The target is a bacterial helix-turn-helix transcriptional regulator.

Target sequence: MDKLRIVNDIRTLRFLSGEMTQTQLGHRVGLTRQTIAAIESGKYSPSLEAAFRIAEVFGKRIDEVFRHESPDVKPDVKPDTKRDDSGRHAPAASTRA

Starting antibody Fv, numbered sequentially along each chain: VH: QVQLVQSGAEVKKPGSSVKVSCKASGGSSRDLLISWVRQAPGQGLEYLGEVDPDDGETNYNKKFKGRVTITADKSTSTAYMELSSLRSEDTAVYYCARGGYDSGDEPTPFEYWGQGTMVTVSS VL: DVVMTQSPLSLPVTLGQPASISCRSSQSLTGYYLNGVLNWFQQRPGQSPRRLIYKISNRDSGVPDRFSGSGSGTDFTLKISRVEAEDVGVYYCMQDYVYQPTFGQGTKLEIK

The predicted pose of the binder on its target:
């Protein structure tokens, strides 16, 4: 199981597309409303083909509908403020492995 | 092992409302739509509507639109069905049901059923 | 809406004999990428419905292998290869695809 976090904008896109229902979207891509609901909430990952077909309904690229969100994995992953700051450099503790 | 436990039987007057609860136990983060189905005495099964517990989105049987309201409270794992303006023909057993997942992890409908709640509408 | 029509509505069967229940939909239930739109439920006397078959032909856990489902398009069948006493009850087909879920009228299976 991949630990990648994939989120989507399907609910927003349905609303913007004339308030399309989950049933209507499902019908257009050959999926049930239960499956569309599960995809929207992240409980089910669609096949790649289904993901492309969903994006096509909205006239979008797949990466405009589905996106990777980087998890918040470490406290030592900090903004790159040492380049914009007065030239001071904080210790790079995040570089420890 | 999901269990759906419904509230107890109700006796109502015509013109009133009834609200039936359906509590899921053994729940998971992967809860699916909660649906409501009724069965009048000696009759078949009739879908009323459903709610997505994650965002409250509903679908209703058009026959009952305007009289049925289905909600979910995720903090208590409980769904509710309220039927208003009751008539004698609304006398039925009311079931809640929830989907499940197949071996390929794809959603499937109406895998788990509550025990049913008898609603009797009489004057 | 999709209308589901079952046949027969009453099915007396001798123990040990096969039984077959037909379900016909008013619209095709075969869709692109669709993985099973037709389901079968059993309701024993005095009990809640129990799902037997999902996605046309897949048996749920604990359902005996004497039950099988088949069909496509608008025509679907539930078969019981050898009816047993515990099979008494009402059987419903249900579609869950394009519109709201709709059930067939039910088929009452009885031992004669």
């Amino acid at each position: 199981m991949d630990k990648l976090r994939i989120v989507n904008d399907i609910r927003t896109l349905r609303f913007l597309s004339g308030e399309m229902t989950q049933t209507q979207l499902g019908h257009r891509v050959g999926l049930t409303r239960q499956t569309i609901a599960a995809i929207e909430s992240g409980k089910y990952s669609p096949s790649l083909e289904a993901a492309f077909r969903i994006a096509e309904v909205f006239g979008k690229r797949i990466d405009e509908v589905f996106r990777h969100e980087s998890p918040d994995v470490k406290p030592d992953v900090k903004p790159d403020t040492k380049r914009d700051d007065s030239g001071r450099h904080a210790p790079a503790a995040s570089t420890r492995a | 092992q999901v269990q759906l436990v419904q509230s107890g039987a109700e006796v109502k007057k015509p013109g009133s409302s009834v609200k039936v609860s359906c509590k899921a136990s053994g729940g998971s983060s992967r809860d699916l739509l909660i649906s409501w189905v009724r069965q009048a005495p000696g009759q078949g099964l009739e879908y009323l509507g459903e709610v997505d517990p994650d965002d409250g989105e509903t679908n209703y049987n058009k026959k009952f639109k305007g009289r049925v309201t289905i909600t979910a409270d995720k903090s208590t794992s409980t769904a509710y069905m309220e039927l208003s303006s009751l008539r004698s023909e609304d006398t039925a057993v009311y079931y809640c049901a929830r989907g499940g997942y197949d071996s390929g992890d794809e959603p499937t409908p109406f895998e788990y059923w509550g025990q049913g709640t008898m609603v009797t509408v009489s004057s | 809406d999709v209308v589901m029509t079952q046949s027969p509505l009453s099915l007396p069967v001798t123990l040990g004999q096969p039984a077959s229940i037909s379900c016909r939909s008013s619209q095709s239930l075969t869709g692109y990428y669709l993985n099973g739109v037709l389901n079968w439920f059993q309701q024993r006397p005095g009990q809640s419905p129990r799902r037997l078959i999902y996605k046309i032909s897949n048996r749920d856990s604990g359902v005996p292998d004497r039950f099988s489902g088949s069909g496509s398009g608008t025509d679907f069948t539930l078969k019981i290869s050898r009816v047993e006493a515990e099979d008494v009850g009402v059987y419903y087909c249900m579609q869950d695809y394009v519109y709201q879920p709709t059930f067939g009228q039910g088929t009452k299976l009885e031992i004669k």

All structures and binding effects described here are computed predictions rather than measurements.

## Trial 1

Heavy-chain L33T replaces a leucine lying against target R33 and Q34. The variant ranks level with the start, which remains the working design. Threonine only grazes Q34, while heavy-chain D52 gains a salt bridge to target K43 that may offset the lost packing.

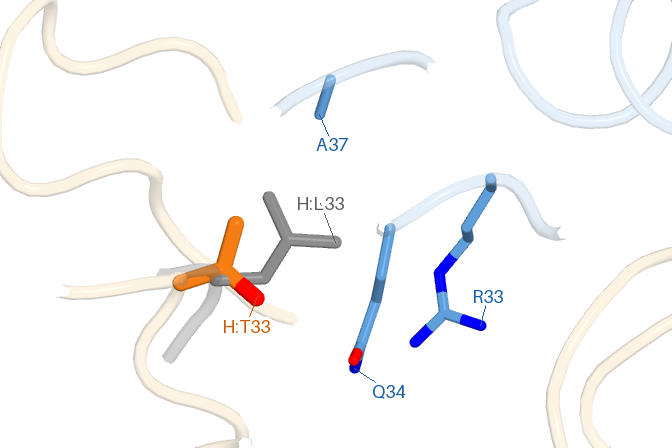
Heavy-chain L33T, with the old side chain gray, the new one orange, and target R33, Q34 and A37 blue. Here and below, any dashes link polar atoms that lie close in one sampled model; the text counts only contacts that most of the models share.

## Trial 2

Heavy-chain D55Y+E106Y replaces two acids: D55 pairs with target R11 but sits near the like-charged E40, and E106 rests on target Y44. The variant ranks higher and becomes the working design. Y55 packs against R11, while Y106 keeps the Y44 contact and hydrogen-bonds to target T35. Reduced repulsion and aromatic packing may both help, but neither substitution is isolated.

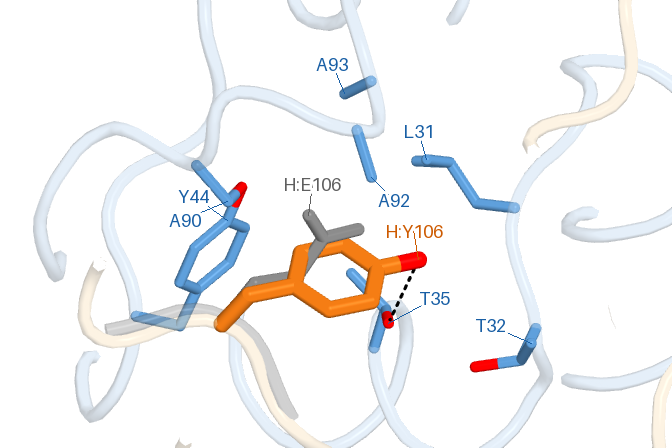
Heavy-chain E106Y near target T35 and Y44, with the old binder overlaid on the new pose.

## Trial 3

Heavy-chain Y106H + light-chain P101A alters the tyrosine contacting target T35 and Y44 and a proline against target R33. The ranking hardly moves, and neither is kept. H106 packs and hydrogen-bonds with Y44, perhaps compensating for the lost T35 bond, while A101 scarcely reaches R33.

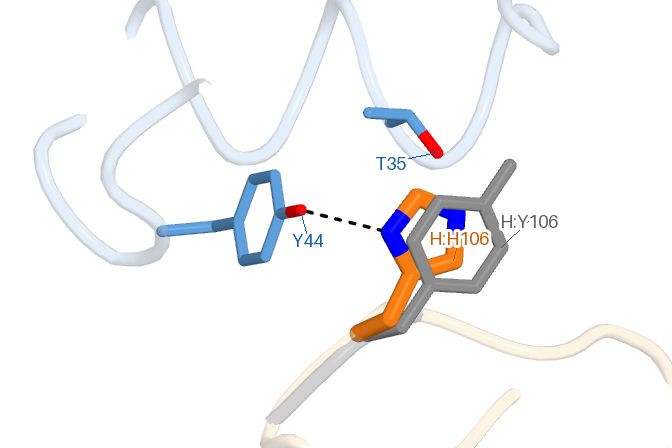
Heavy-chain Y106H near target T35 and Y44, with the old binder overlaid on the new pose.

## Trial 4

Light-chain Y32F removes the hydroxyl from a tyrosine that only brushes target R53. It is computed to be neutral and is not retained. Phenylalanine makes the same marginal contact, suggesting that the hydroxyl contributes little.

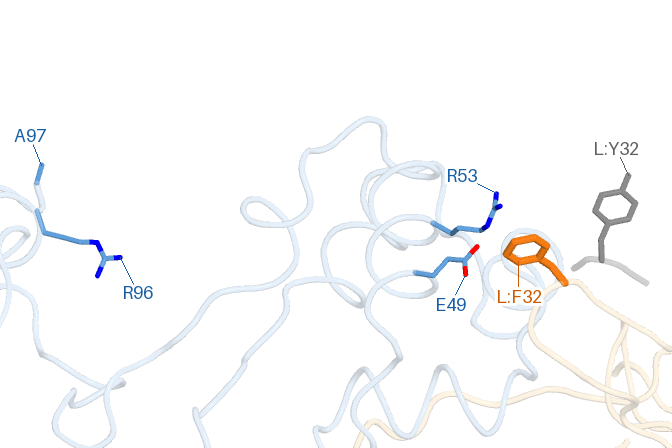
Light-chain Y32F beside target E49 and R53.

## Trial 5

Heavy-chain L33S shortens the leucine, which now contacts target R33, Q34 and A37 and hydrogen-bonds to Q34 through its backbone. The rank is similar, so leucine stays. Serine merely skims Q34, but new packing elsewhere, including heavy-chain N59 against target R33, may compensate.

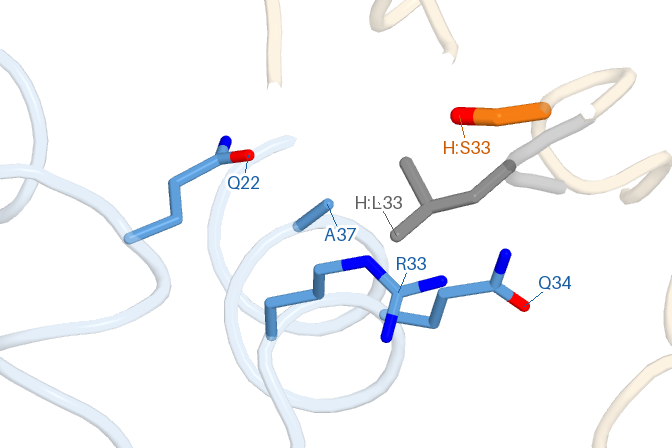
Heavy-chain L33S with target R33, Q34 and A37.

## Trial 6

Heavy-chain D105E lengthens an acid in faint contact with target Y44. Predicted binding is essentially unchanged, and aspartate remains. Glutamate only grazes target K3 and Y44, consistent with a peripheral position.

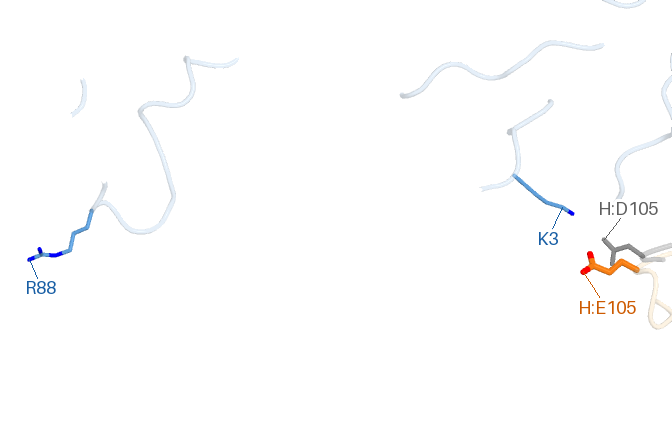
Heavy-chain D105E with target K3 and R88.

## Trial 7

Heavy-chain P107W replaces a CDR-H3 proline nestled against target Q34, T35 and Y44. The variant ranks far worse and is discarded. Tryptophan finds no stable contact, the binder shifts, and heavy-chain hydrogen bonds to target K43 and S41 disappear. The compact proline probably shapes the loop for a space that cannot take an indole ring.

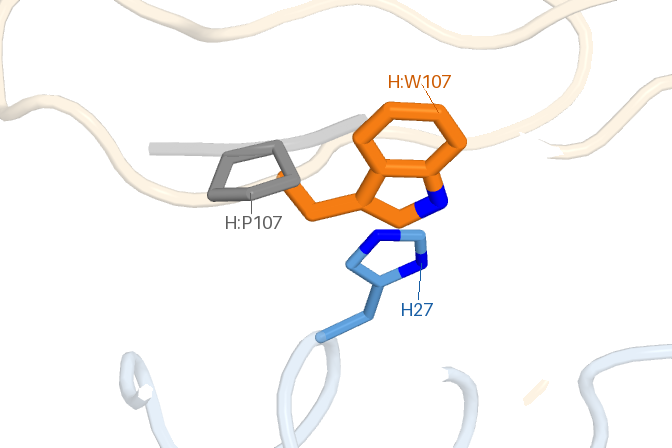
Heavy-chain P107W with target H27, the old binder overlaid on the new pose.

## Trial 8

Heavy-chain E50D shortens a CDR-H2 acid that lies along target R33 and forms a salt bridge with it. The substitution is computed to be favorable and is carried forward. Aspartate keeps the bridge, heavy-chain E57 and N59 gain contacts with R33, and the heavy-chain T108 backbone bonds to target Q34. Although some other contacts lapse, the shorter acid may let its neighbors settle around the arginine.

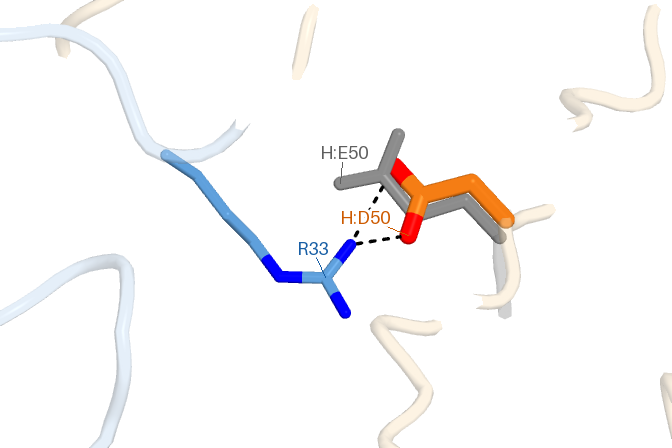
Heavy-chain E50D beside target R33.

## Trial 9

Light-chain Y97L replaces a CDR-L3 tyrosine that leans on target H27 and L31 and hydrogen-bonds to the H27 backbone. The variant ranks about equally and is set aside. Leucine makes no lasting target contact, so the contacts do not explain this tolerance.

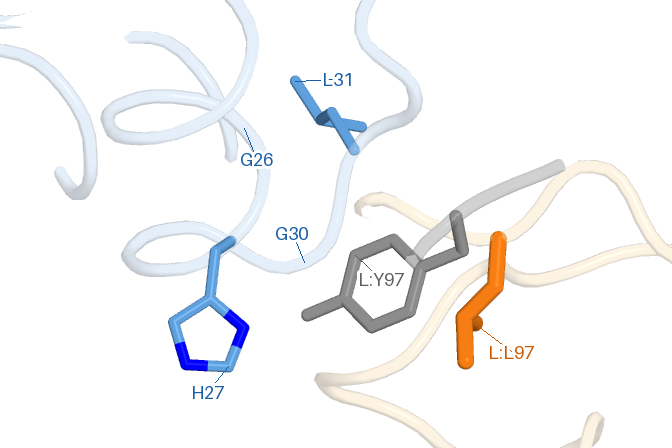
Light-chain Y97L with target H27, G30 and L31.

## Trial 10

Heavy-chain N59E + light-chain L34V changes residues resting on target R33 and G30, respectively. Together they are computed to be neutral, and neither is adopted. E59 forms a salt bridge with R33 and hydrogen bonds with target Q22 and T23, whereas V34 hardly reaches G30. Gains and losses may cancel, or the cost of desolvating the acid may absorb its benefit.

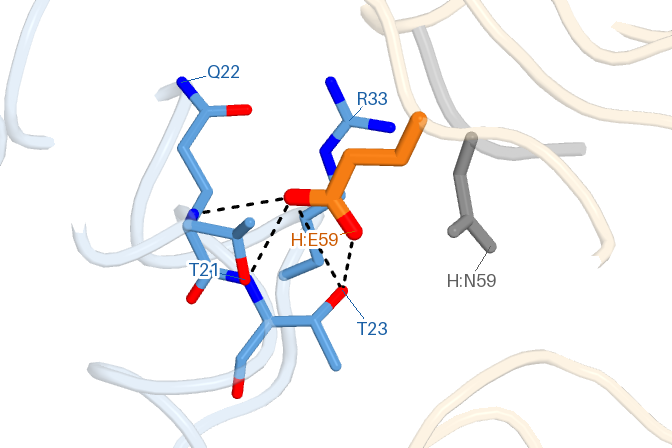
Heavy-chain N59E among target T21, Q22, T23 and R33.

## Trial 11

Heavy-chain D50L puts a hydrophobic residue in place of the acid paired with target R33. This variant is predicted to bind much more weakly, so aspartate stays. The salt bridge disappears, the pose moves, and heavy-chain E57 loses hydrogen bonds to target Q22 and R33. The arginine appears to need a countercharge here.

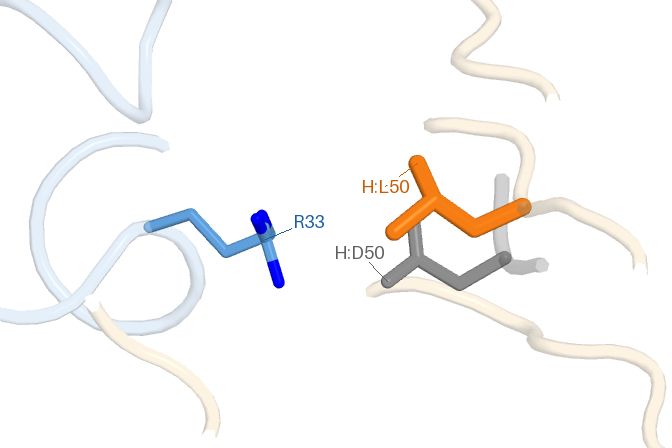
Heavy-chain D50L beside target R33.

## Trial 12

Heavy-chain G99Y adds an aromatic side chain where a CDR-H3 glycine just reaches target Q34. It ranks far lower and is dropped. Tyrosine packs against Q34, but heavy-chain P107 and T108 lose their contacts with that residue, suggesting that the ring displaces the loop.

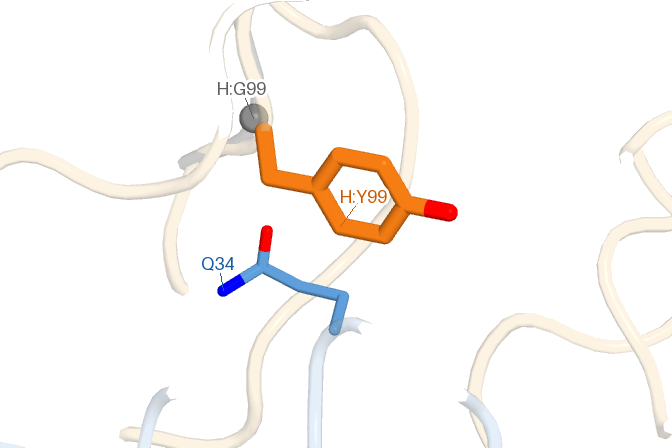
Heavy-chain G99Y near target Q34, with the old binder overlaid on the new pose.

## Trial 13

Light-chain N35E replaces a CDR-L1 asparagine that only brushes target R96. The variant is predicted to bind more tightly and becomes the working design. Glutamate lies against target L31 and T32 and hydrogen-bonds to T35 and to both the backbone and side chain of T32. Light-chain L34 also gains a backbone bond with target G30. The carboxylate probably suits the hydrogen-bond donors clustered at the start of this target helix.

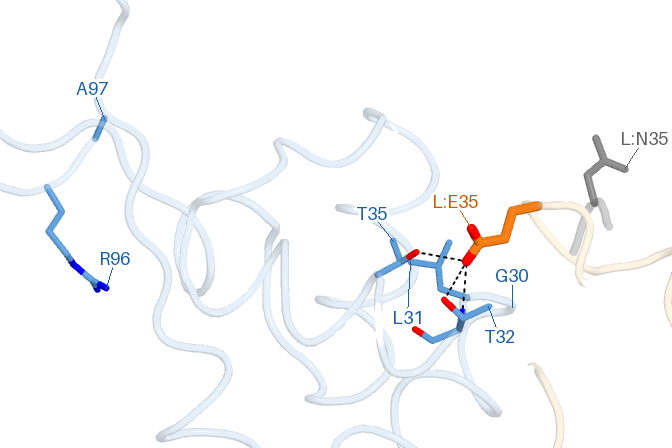
Light-chain N35E with target L31, T32, T35 and R96.

## Trial 14

Light-chain Y97L recurs in the new working design, where tyrosine contacts target H27, G30 and L31. The ranking is again unchanged, and tyrosine remains. Leucine now packs against target L31 and T32, possibly making up for the lost H27 hydrogen bond.

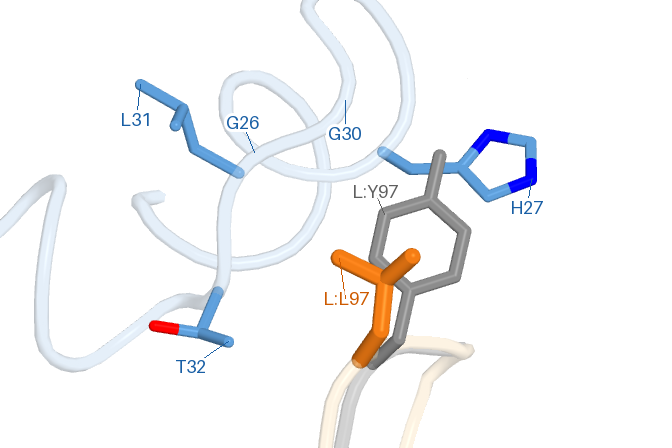
Light-chain Y97L with target H27, G30, L31 and T32.

## Trial 15

Heavy-chain L33W enlarges the CDR-H1 residue lying against target R33 and Q34. It is computed to be strongly unfavorable and is not kept. Tryptophan retains both contacts and reaches target Q22, but heavy-chain E57 loses its backbone bond to R33, and heavy-chain Y55 leaves target E40. Since threonine and serine are tolerated in earlier designs, crowding is the likely cause.

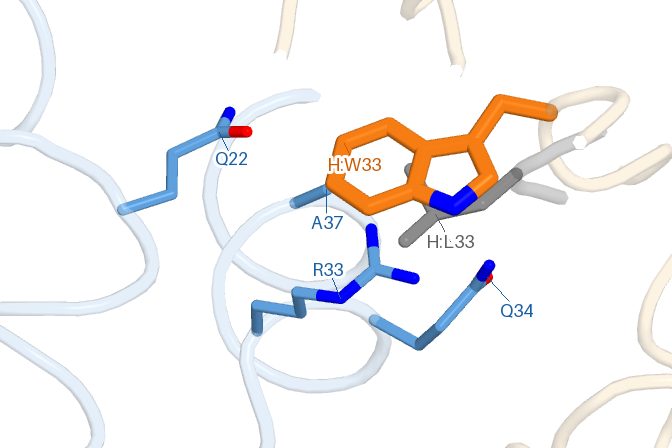
Heavy-chain L33W with target Q22, R33, Q34 and A37.

## Trial 16

Heavy-chain N59L swaps an amide resting on target R33 for a nonpolar side chain. The variant ranks alongside the working design, which stands. Leucine preserves the contact, suggesting that it does not depend on polarity.

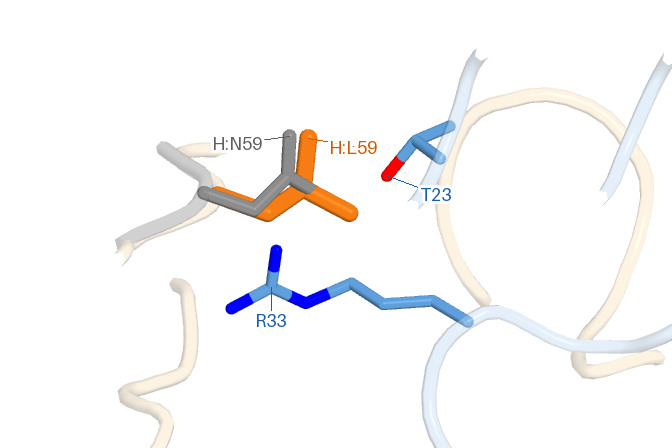
Heavy-chain N59L beside target T23 and R33.

## Overall design and target preferences

The best design carries heavy-chain E50D+D55Y+E106Y and light-chain N35E. It ranks far higher than the start, and its interface is predicted with confidence.

Final sequence: VH: QVQLVQSGAEVKKPGSSVKVSCKASGGSSRDLLISWVRQAPGQGLEYLGDVDPDYGETNYNKKFKGRVTITADKSTSTAYMELSSLRSEDTAVYYCARGGYDSGDYPTPFEYWGQGTMVTVSS VL: DVVMTQSPLSLPVTLGQPASISCRSSQSLTGYYLEGVLNWFQQRPGQSPRRLIYKISNRDSGVPDRFSGSGSGTDFTLKISRVEAEDVGVYYCMQDYVYQPTFGQGTKLEIK

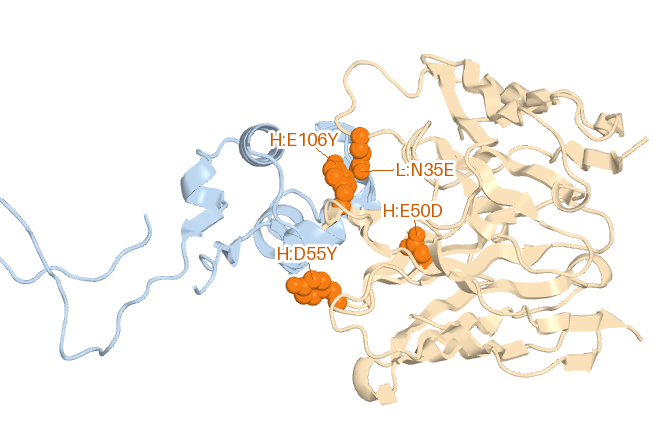
The final complex, with the target pale blue, the binder pale orange, and side chains differing from the start as orange spheres.

The predictions favor two well-placed acids: heavy-chain 50 facing target R33, preferably aspartate, and glutamate at light-chain 35 facing target T32 and T35. Tyrosines at heavy-chain 55 and 106 are favored as a pair over acids, the first against target R11, E40 and S41 and the second against target Y44. Heavy-chain D54 and E57 form modelled salt bridges with target K43 and R14, although neither position is varied.

The substitutions tried at heavy-chain 59 and 105 and light-chain 32 and 97 make little predicted difference, even when contacts change. Around target Q34, the predictions favor keeping the heavy chain compact, with leucine or a smaller residue at 33, glycine at 99 and proline at 107. They argue against large aromatics at those three positions and against a hydrophobic replacement for the acid at heavy-chain 50.